# Binder recognition of a bacterial STAS/SEC14 domain protein

The target is a bacterial protein containing a STAS/SEC14 domain, and the sequence used here may cover only one domain of it.

Target sequence: MTNTTPDQLNDKKTTTTLETDLGTFYITGGILMLEAKEDTFISFKTGLPTLLKLSQIMGTRPVVYISHRINSYSVDPTDYKILEKIPTLKGIAVVNTNPNGIQSAKLEKIFFKKPFKIFTDLEIARKWATTLLES

Its site spans a helical stretch from Phe44 to Gln56, the loop residues Gly59 and Thr60, and a second stretch from Lys81 to Pro87 that passes from helix into loop. The binder is a helical miniprotein of 78 residues.

Starting sequence: VDYEEQFYQLLAQIARGRVGDFALEILLHVADDPELARGALRAIERVWREHPRIRRKYRRRLRRIRRKIRRALAEAER

Folding the sequences together gives this model.
Amino acid sequence: MTNTTPDQLNDKKTTTTLETDLGTFYITGGILMLEAKEDTFISFKTGLPTLLKLSQIMGTRPVVYISHRINSYSVDPTDYKILEKIPTLKGIAVVNTNPNGIQSAKLEKIFFKKPFKIFTDLEIARKWATTLLES
Amino acid sequence: VDYEEQFYQLLAQIARGRVGDFALEILLHVADDPELARGALRAIERVWREHPRIRRKYRRRLRRIRRKIRRALAEAER
Repeated sequence: MTNTTPDQLNDKKTTTTLETDLGTFYITGGILMLEAKEDTFISFKTGLPTLLKLSQIMGTRPVVYISHRINSYSVDPTDYKILEKIPTLKGIAVVNTNPNGIQSAKLEKIFFKKPFKIFTDLEIARKWATTLLES
Repeated sequence: VDYEEQFYQLLAQIARGRVGDFALEILLHVADDPELARGALRAIERVWREHPRIRRKYRRRLRRIRRKIRRALAEAER
């Protein structure tokens, strides 16, 4: 098995995996995708160690956050106003195929004043994120 | 979790230009939790001693953050 090399830039984005208290982050270029653990509550306090670690890894690089919601967990939507103050965060995508989860994400969208979009297909969300990072 | 060390590393990376100064906004939100607040306070004091560039550049903002944190901790003890 070969890992992606620098010479494979056309379809390569080397994905780095980071295990955190919230779940697993998959980092590809400027795309930060979280698959949160079952029954996780995401808030400023519970997410702070992760936010600090991601800040060290990403530095000043523009990023898009993708919440890939494959497990049940909850989010404090009032924390979105902290996230929107981060200038390198260009937007948030939520990927969920559950109709109730999609409705919940629509309510969350109200709390975030930067680009926020809801998808049922992860690859479409990744394409949107790439477009946002290039603008 | 050692919040003092994590906040100190964040502030040190701002001094090195590795992280943008937007990260100072994170510190404005720690005052409501005493554990976070104490960690941030100790980290600011370490940066004040060890990073004169940060002290010169961000003096006003760091003083404001420190005052907010100290006020919140004092109120929690009443």

All structures and outcomes described here are inferred by computation, not observed in experiments. Each design is built on the best one so far, called the template, and compared with it.

## Arg18 to Lys and Phe22 to Trp

Binder Arg18, in a loop, becomes Lys, and Phe22, in helix 2, becomes Trp. Neither has known contacts, since the starting design cannot be placed reliably on the target.

The design ranks better and becomes the template. Trp22 rests against target Ile86 and Pro87, while Lys18 brushes Gly59 and Thr60. A broad indole suits such a nonpolar patch, although this pairing cannot separate the effects of the replacements.

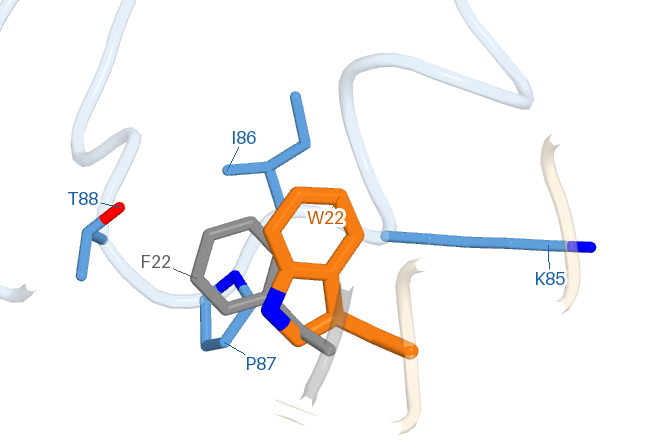
Binder Phe22 to Trp near target Lys85, Ile86, Pro87 and Thr88, with the old side chain gray, the new one orange and target residues blue. Each close-up shows one of several predicted models, with close polar atoms joined by dashes; the discussion ignores those that don't recur across predictions.

## Trp22 to Tyr

Binder Trp22, which covers target Ile86 and Pro87, is replaced by Tyr.

This design ranks worse, and Trp stays. The binder no longer has a dependable placement, which suggests that a smaller ring with a polar tip anchors it less well.

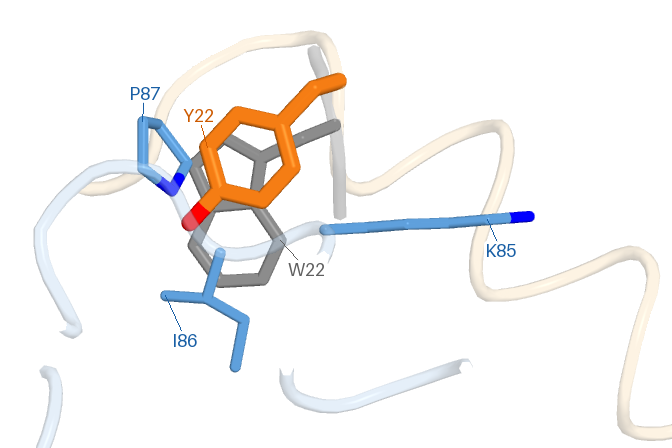
Binder Trp22 to Tyr beside target Lys85, Ile86 and Pro87.

## Val30 to Ala

In helix 2, binder Val30 presses against target Phe44. Its replacement is Ala.

The design ranks far better and takes over as template. Ala30 only grazes Phe44, but binder helix 1 gains contacts: Phe7 with target Phe44, Gln6 with Leu48 and Gln9 with Leu52, although Leu10 leaves Leu52. Removing the branched side chain probably makes room for the binder to settle around Phe44.

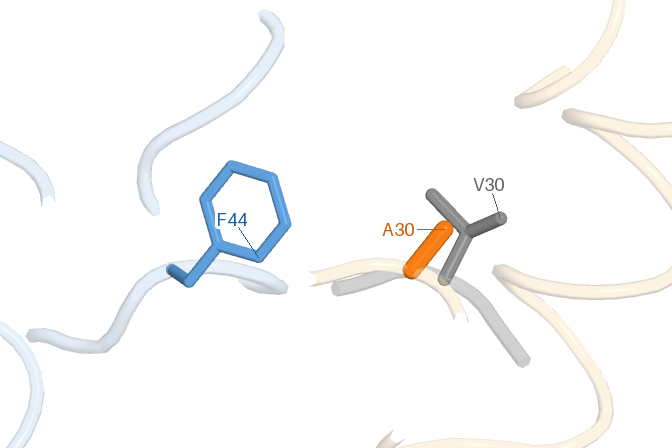
Binder Val30 to Ala beside target Phe44.

## His29 to Glu and Asp33 to Ser

Binder His29, in helix 2, touches target Phe44, Lys81 and Ile82, and the loop residue Asp33 forms a salt bridge with target Lys45. They become Glu and Ser, respectively.

Together they rank worse, and neither is kept. Glu29 pairs with Lys81 and touches Phe44, Ile82 and Lys85, whereas Ser33 scarcely reaches Lys45. The new salt bridge may not repay the lost one, but either replacement could be responsible.

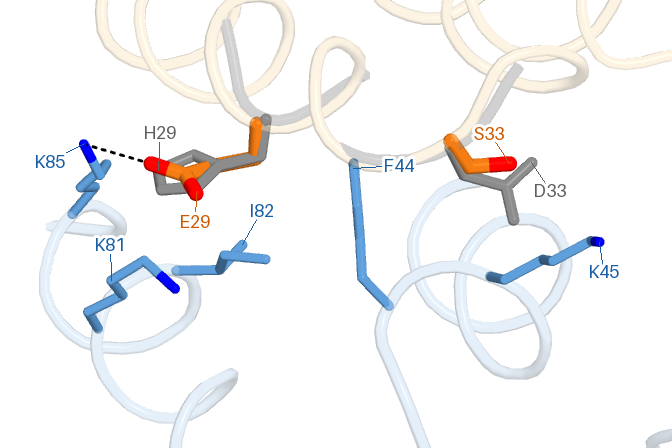
Binder His29 to Glu and Asp33 to Ser among target Phe44, Lys45, Lys81, Ile82 and Lys85.

## Asp33 to Tyr

Binder Asp33, the charged partner of target Lys45, now changes alone, to Tyr.

The result ranks far worse. Tyr33 lies against target Phe44 instead, and binder Lys18 loses its hydrogen bond to the backbone of target Gln56. Binder Val1 and His29 also lose contacts. As with Ser, the negative charge is gone, so pairing with Lys45 probably matters here.

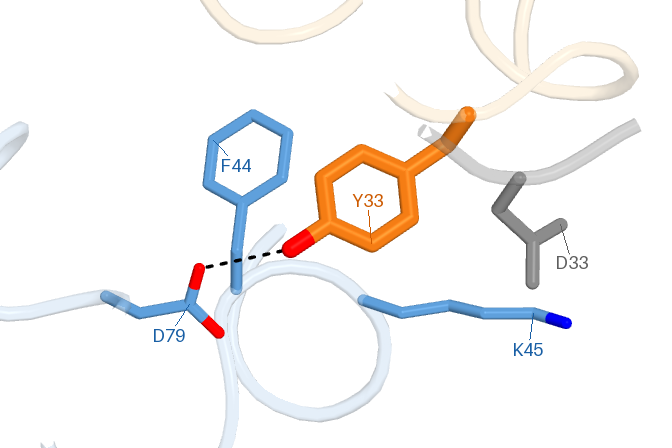
Binder Asp33 to Tyr near target Phe44, Lys45 and Asp79.

## Phe7 to Trp

Binder Phe7, in helix 1, sits against target Phe44 and Leu48. Trp takes its place.

This ranks far worse than the template. The binder shifts, and Trp7 meets Leu48 and Leu52 instead of Phe44, while binder Val1, Tyr3 and Gln6 lose their earlier contacts with target Pro49, Lys45 and Leu48, respectively. The indole seems too large for the space.

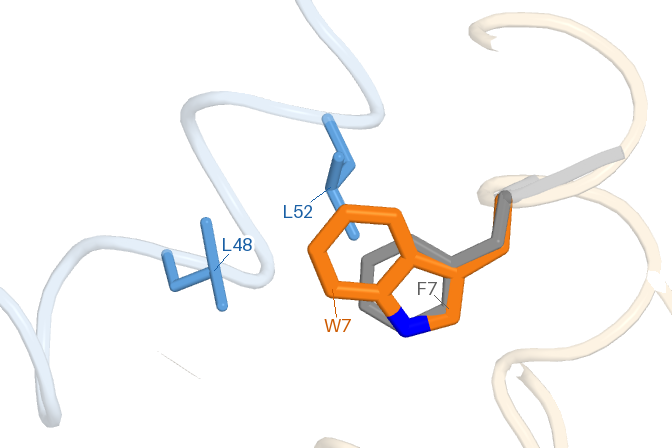
Binder Phe7 to Trp near target Leu48 and Leu52, with the old binder laid onto the new pose.

## Gln13 to Leu

Binder Gln13, in helix 1, makes a hydrogen bond to target Ser55. It is replaced by Leu.

The design ranks better, and Leu13 is carried forward. It lightly touches target Leu52, Ser55 and Gln56, and binder Gln6 and Leu10 now reach Leu52, though Val1 and Glu35 lose contacts. Nonpolar cover around Leu52 may be worth more than a hydrogen bond for which water competes.

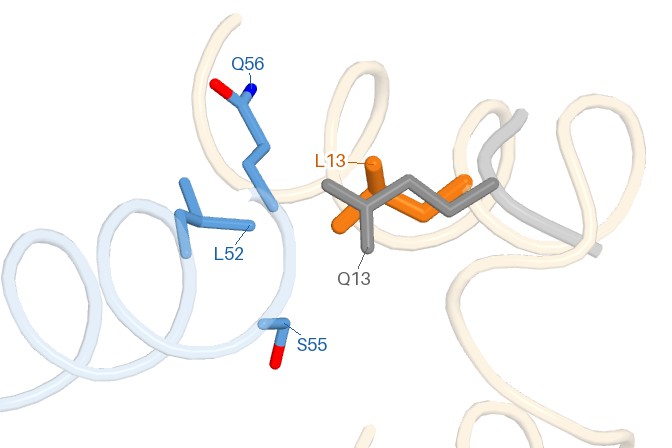
Binder Gln13 to Leu beside target Leu52, Ser55 and Gln56.

## Trp22 to Phe

Binder Trp22, still against target Ile86 and Pro87, returns to the original Phe.

The design ranks worse. Phe22 touches the same residues, but binder Leu10 leaves target Leu52 and the Lys18 hydrogen bond disappears. The larger indole probably steadies contacts beyond its own, and this isolated change supports a role for Trp in the first improvement.

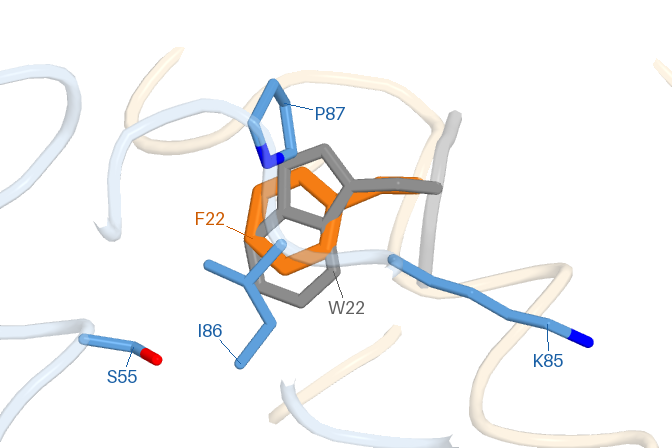
Binder Trp22 to Phe near target Ser55, Lys85, Ile86 and Pro87.

## Gln6 to Glu and Phe7 to Tyr

In helix 1, binder Gln6 lies along target Leu48, Pro49 and Leu52, and Phe7 touches Phe44 and Leu48. They become Glu and Tyr, respectively.

The pair ranks far worse. Glu6 loses Pro49 and Tyr7 loses Phe44. Binder Tyr3 gains contacts, but Ile26 and Asp33 draw away from target Ile82 and Lys45. Both replacements add polarity over a nonpolar surface, a plausible cost that cannot be assigned to either alone.

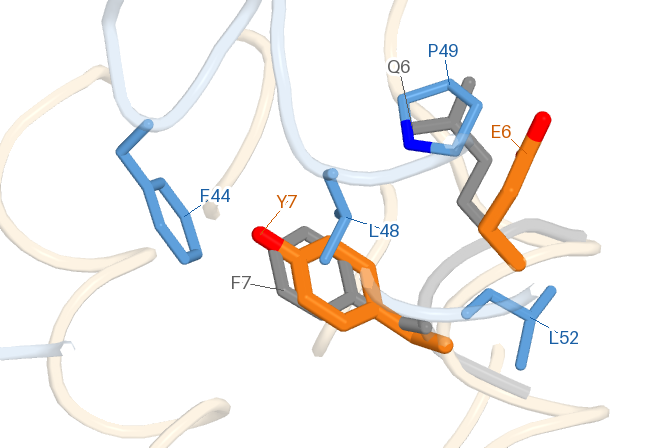
Binder Gln6 to Glu and Phe7 to Tyr near target Phe44, Leu48, Pro49 and Leu52.

## Ile26 to Arg

Binder Ile26, in helix 2, contacts target Phe44 and Ile82. It becomes Arg.

The design ranks far worse, and the binder's position becomes uncertain. A long, positive side chain is probably hard to accommodate against these hydrophobic residues, especially with target lysines nearby.

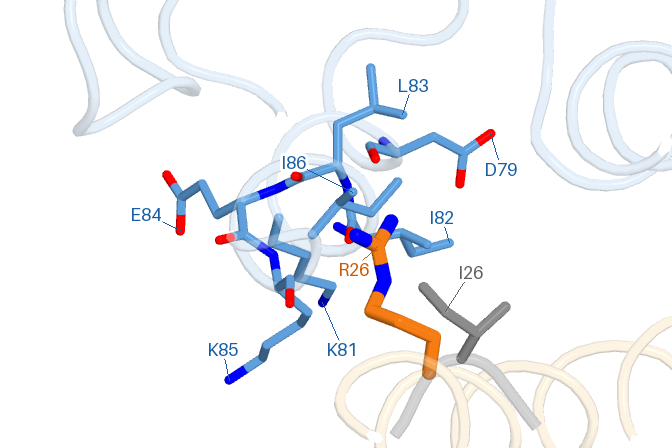
Binder Ile26 to Arg near target Asp79 and Lys81 through Ile86, with the variant laid onto the earlier design's pose.

## Leu36 to Ser

Binder Leu36, in helix 3, leans on target Phe44 and Lys45. Ser replaces it.

This design ranks worse. Ser36 forms a hydrogen bond to Lys45 but misses Phe44, and binder Glu35 loses its salt bridge to Lys45. Binder Glu25 and His29 also lose contacts. A small polar group apparently cannot substitute for leucine's nonpolar surface.

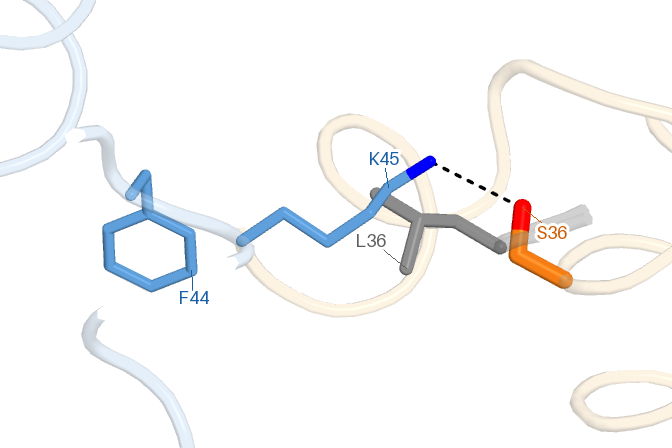
Binder Leu36 to Ser beside target Phe44 and Lys45.

## Leu36 to Ile

The same binder leucine, against target Phe44 and Lys45, is exchanged for its isomer Ile.

The outcome is a far worse ranking. Ile36 touches Lys45 and Leu48 instead of Phe44, and the contacts of helix 1 rearrange, with binder Phe7 also leaving Phe44. Since size is unchanged, branching close to the backbone is the likely difficulty.

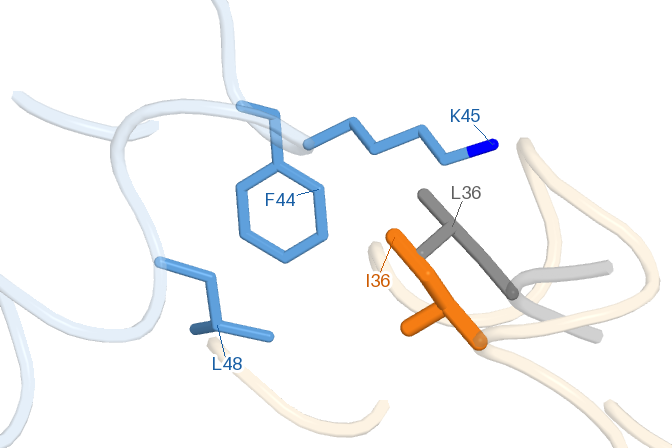
Binder Leu36 to Ile near target Phe44, Lys45 and Leu48.

## Gln9 to Met

Binder Gln9, in helix 1, rests on target Leu52 and is replaced by Met.

The design ranks worse. Met9 leaves Leu52 and just reaches Gln56. Binder Tyr3 and Glu35 gain contacts, but the Lys18 hydrogen bond and the contact of Ile26 with target Ile82 are lost. Added hydrophobicity seems of little use when the side chain lies elsewhere.

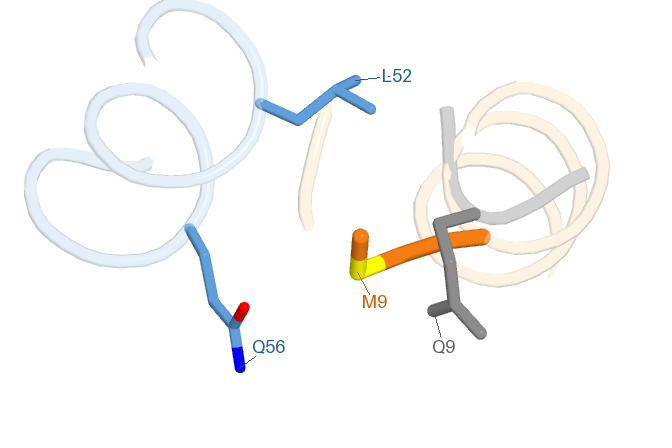
Binder Gln9 to Met near target Leu52 and Gln56.

## Glu25 to Phe

In helix 2, binder Glu25 lies alongside target Lys85. It changes to Phe.

This ranks far worse. The ring hardly meets Lys85, and binder Gln9, Lys18 and Ile26 all lose contacts. Although Glu25 shows no salt bridge, its charge and flexibility probably suit the neighboring lysine better than a rigid ring does.

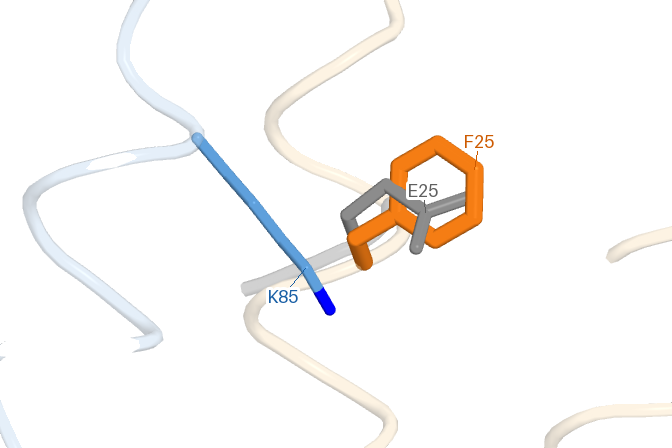
Binder Glu25 to Phe beside target Lys85.

## Leu36 to Trp

Binder Leu36, in contact with target Phe44 and Lys45, is enlarged to Trp.

Against the template, the design ranks far worse. Trp36 keeps both partners, but binder Phe7, Glu25 and Ile26 part from target Phe44, Lys85 and Ile82, respectively. The bulk may prop the interface open. Together with Ser and Ile, this suggests a position that needs leucine's size and shape.

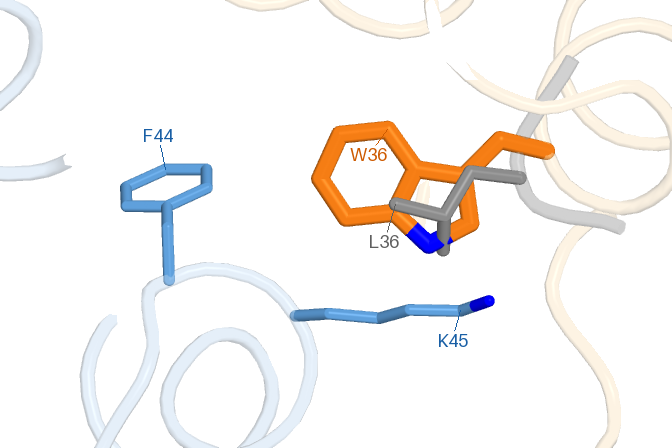
Binder Leu36 to Trp beside target Phe44 and Lys45.

## Ile44 to Ala

Binder Ile44, in helix 3, has no lasting contact with the target. It is shortened to Ala.

The design ranks better and becomes the template. Ala44 is likewise away from the interface. Binder Leu13 settles onto target Ser55, while Gln6 leaves Leu52. These contacts do not explain the gain, which may arise within the binder's own fold.

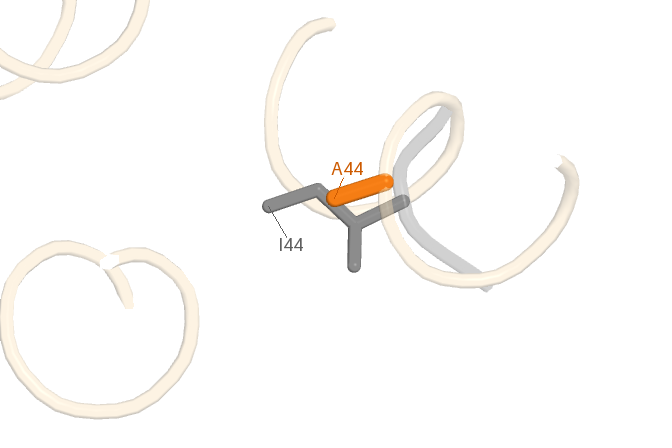
Binder Ile44 to Ala, with no target residue near enough to be drawn.

## Gln9 to Tyr

Binder Gln9, lying against target Leu52, is exchanged for Tyr.

The design ranks far worse. Tyr9 keeps Leu52 and adds a hydrogen bond to target Gln56, but binder Lys18 loses its bond to that residue's backbone, and Leu13 leaves Ser55. Both Met and Tyr reach toward Gln56 while the Lys18 bond disappears, so they may disturb the fit there.

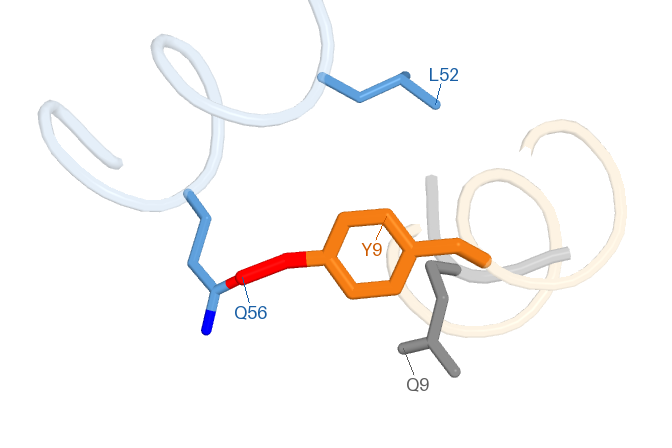
Binder Gln9 to Tyr near target Leu52 and Gln56.

## Phe7 to Met

Binder Phe7, which touches target Phe44 and Leu48, becomes Met.

The design ranks about the same, and the template keeps Phe. Met7 retains only Leu48, but binder Ala30 closes on Phe44. Binder His29 gains a hydrogen bond to target Asp79, while Asp33 loosens against Lys45. A nonpolar side chain of moderate size appears sufficient, even without a ring.

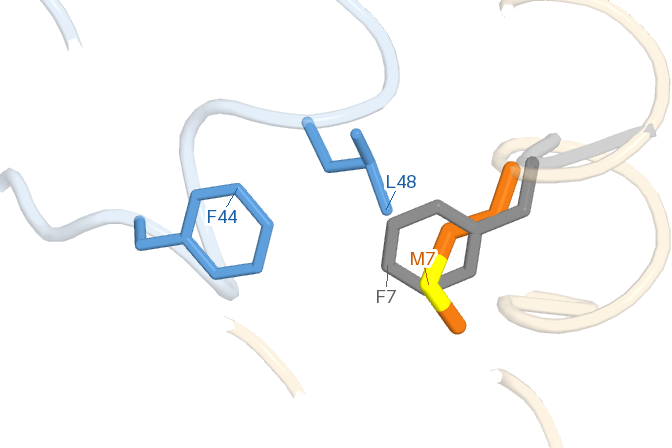
Binder Phe7 to Met beside target Phe44 and Leu48.

## Trp22 to Phe with Ala44 present

In the current template, binder Trp22 covers target Lys85, Ile86 and Pro87. It is again replaced by Phe.

This time the design ranks far worse, and no reliable placement emerges. The result agrees with the earlier Phe and Tyr designs, suggesting that this patch needs the full breadth of the indole.

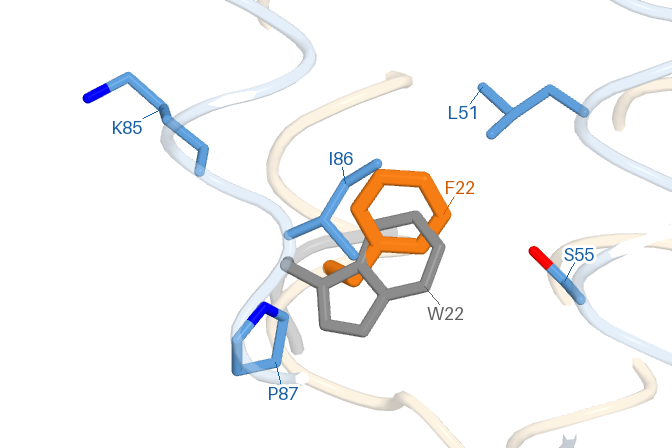
Binder Trp22 to Phe near target Leu51, Ser55, Lys85, Ile86 and Pro87.

## What the target wants from a binder

The best design overall combines Gln13 to Leu, Arg18 to Lys, Phe22 to Trp, Val30 to Ala and Ile44 to Ala. It ranks far better than the start, and its interface is predicted with confidence.

Final sequence: VDYEEQFYQLLALIARGKVGDWALEILLHAADDPELARGALRAAERVWREHPRIRRKYRRRLRRIRRKIRRALAEAER

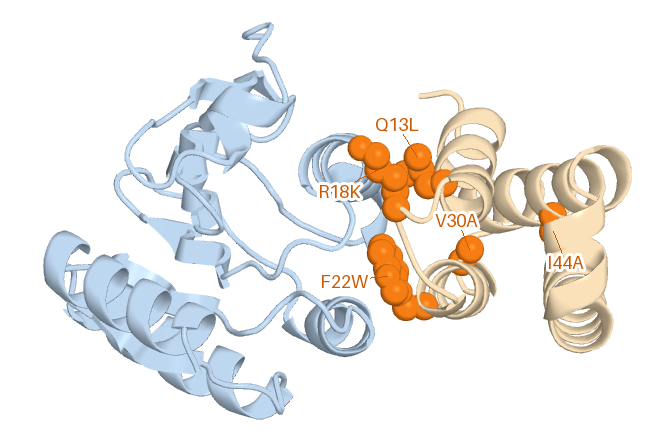
The final complex, with the target pale blue, the binder pale orange and side chains that differ from the start shown as orange spheres.

The predictions favor a closely fitted nonpolar interface. Binder Trp22 covers target Lys85, Ile86 and Pro87, and Ile26 meets Ile82. Around target Phe44, they favor Leu at binder position 36, Phe or Met at 7 and a small Ala at 30, with His29 alongside. Binder Gln6, Gln9, Leu10 and Leu13 follow the target helix from Leu48 to Gln56. Away from the interface, Ala is preferred to Ile at binder position 44.

Polar residues complete the modelled fit. Binder Asp33 and Glu35 pair with target Lys45, Glu25 lies by Lys85, and Lys18 bonds to the backbone of Gln56.

The predictions disfavor smaller rings at binder position 22, Arg at 26, loss of the acid at 25 or 33, Trp at 7, Met or Tyr at 9, and Ser, Ile or Trp at 36. A new hydrogen bond or salt bridge is not expected to strengthen binding if it costs the surrounding fit.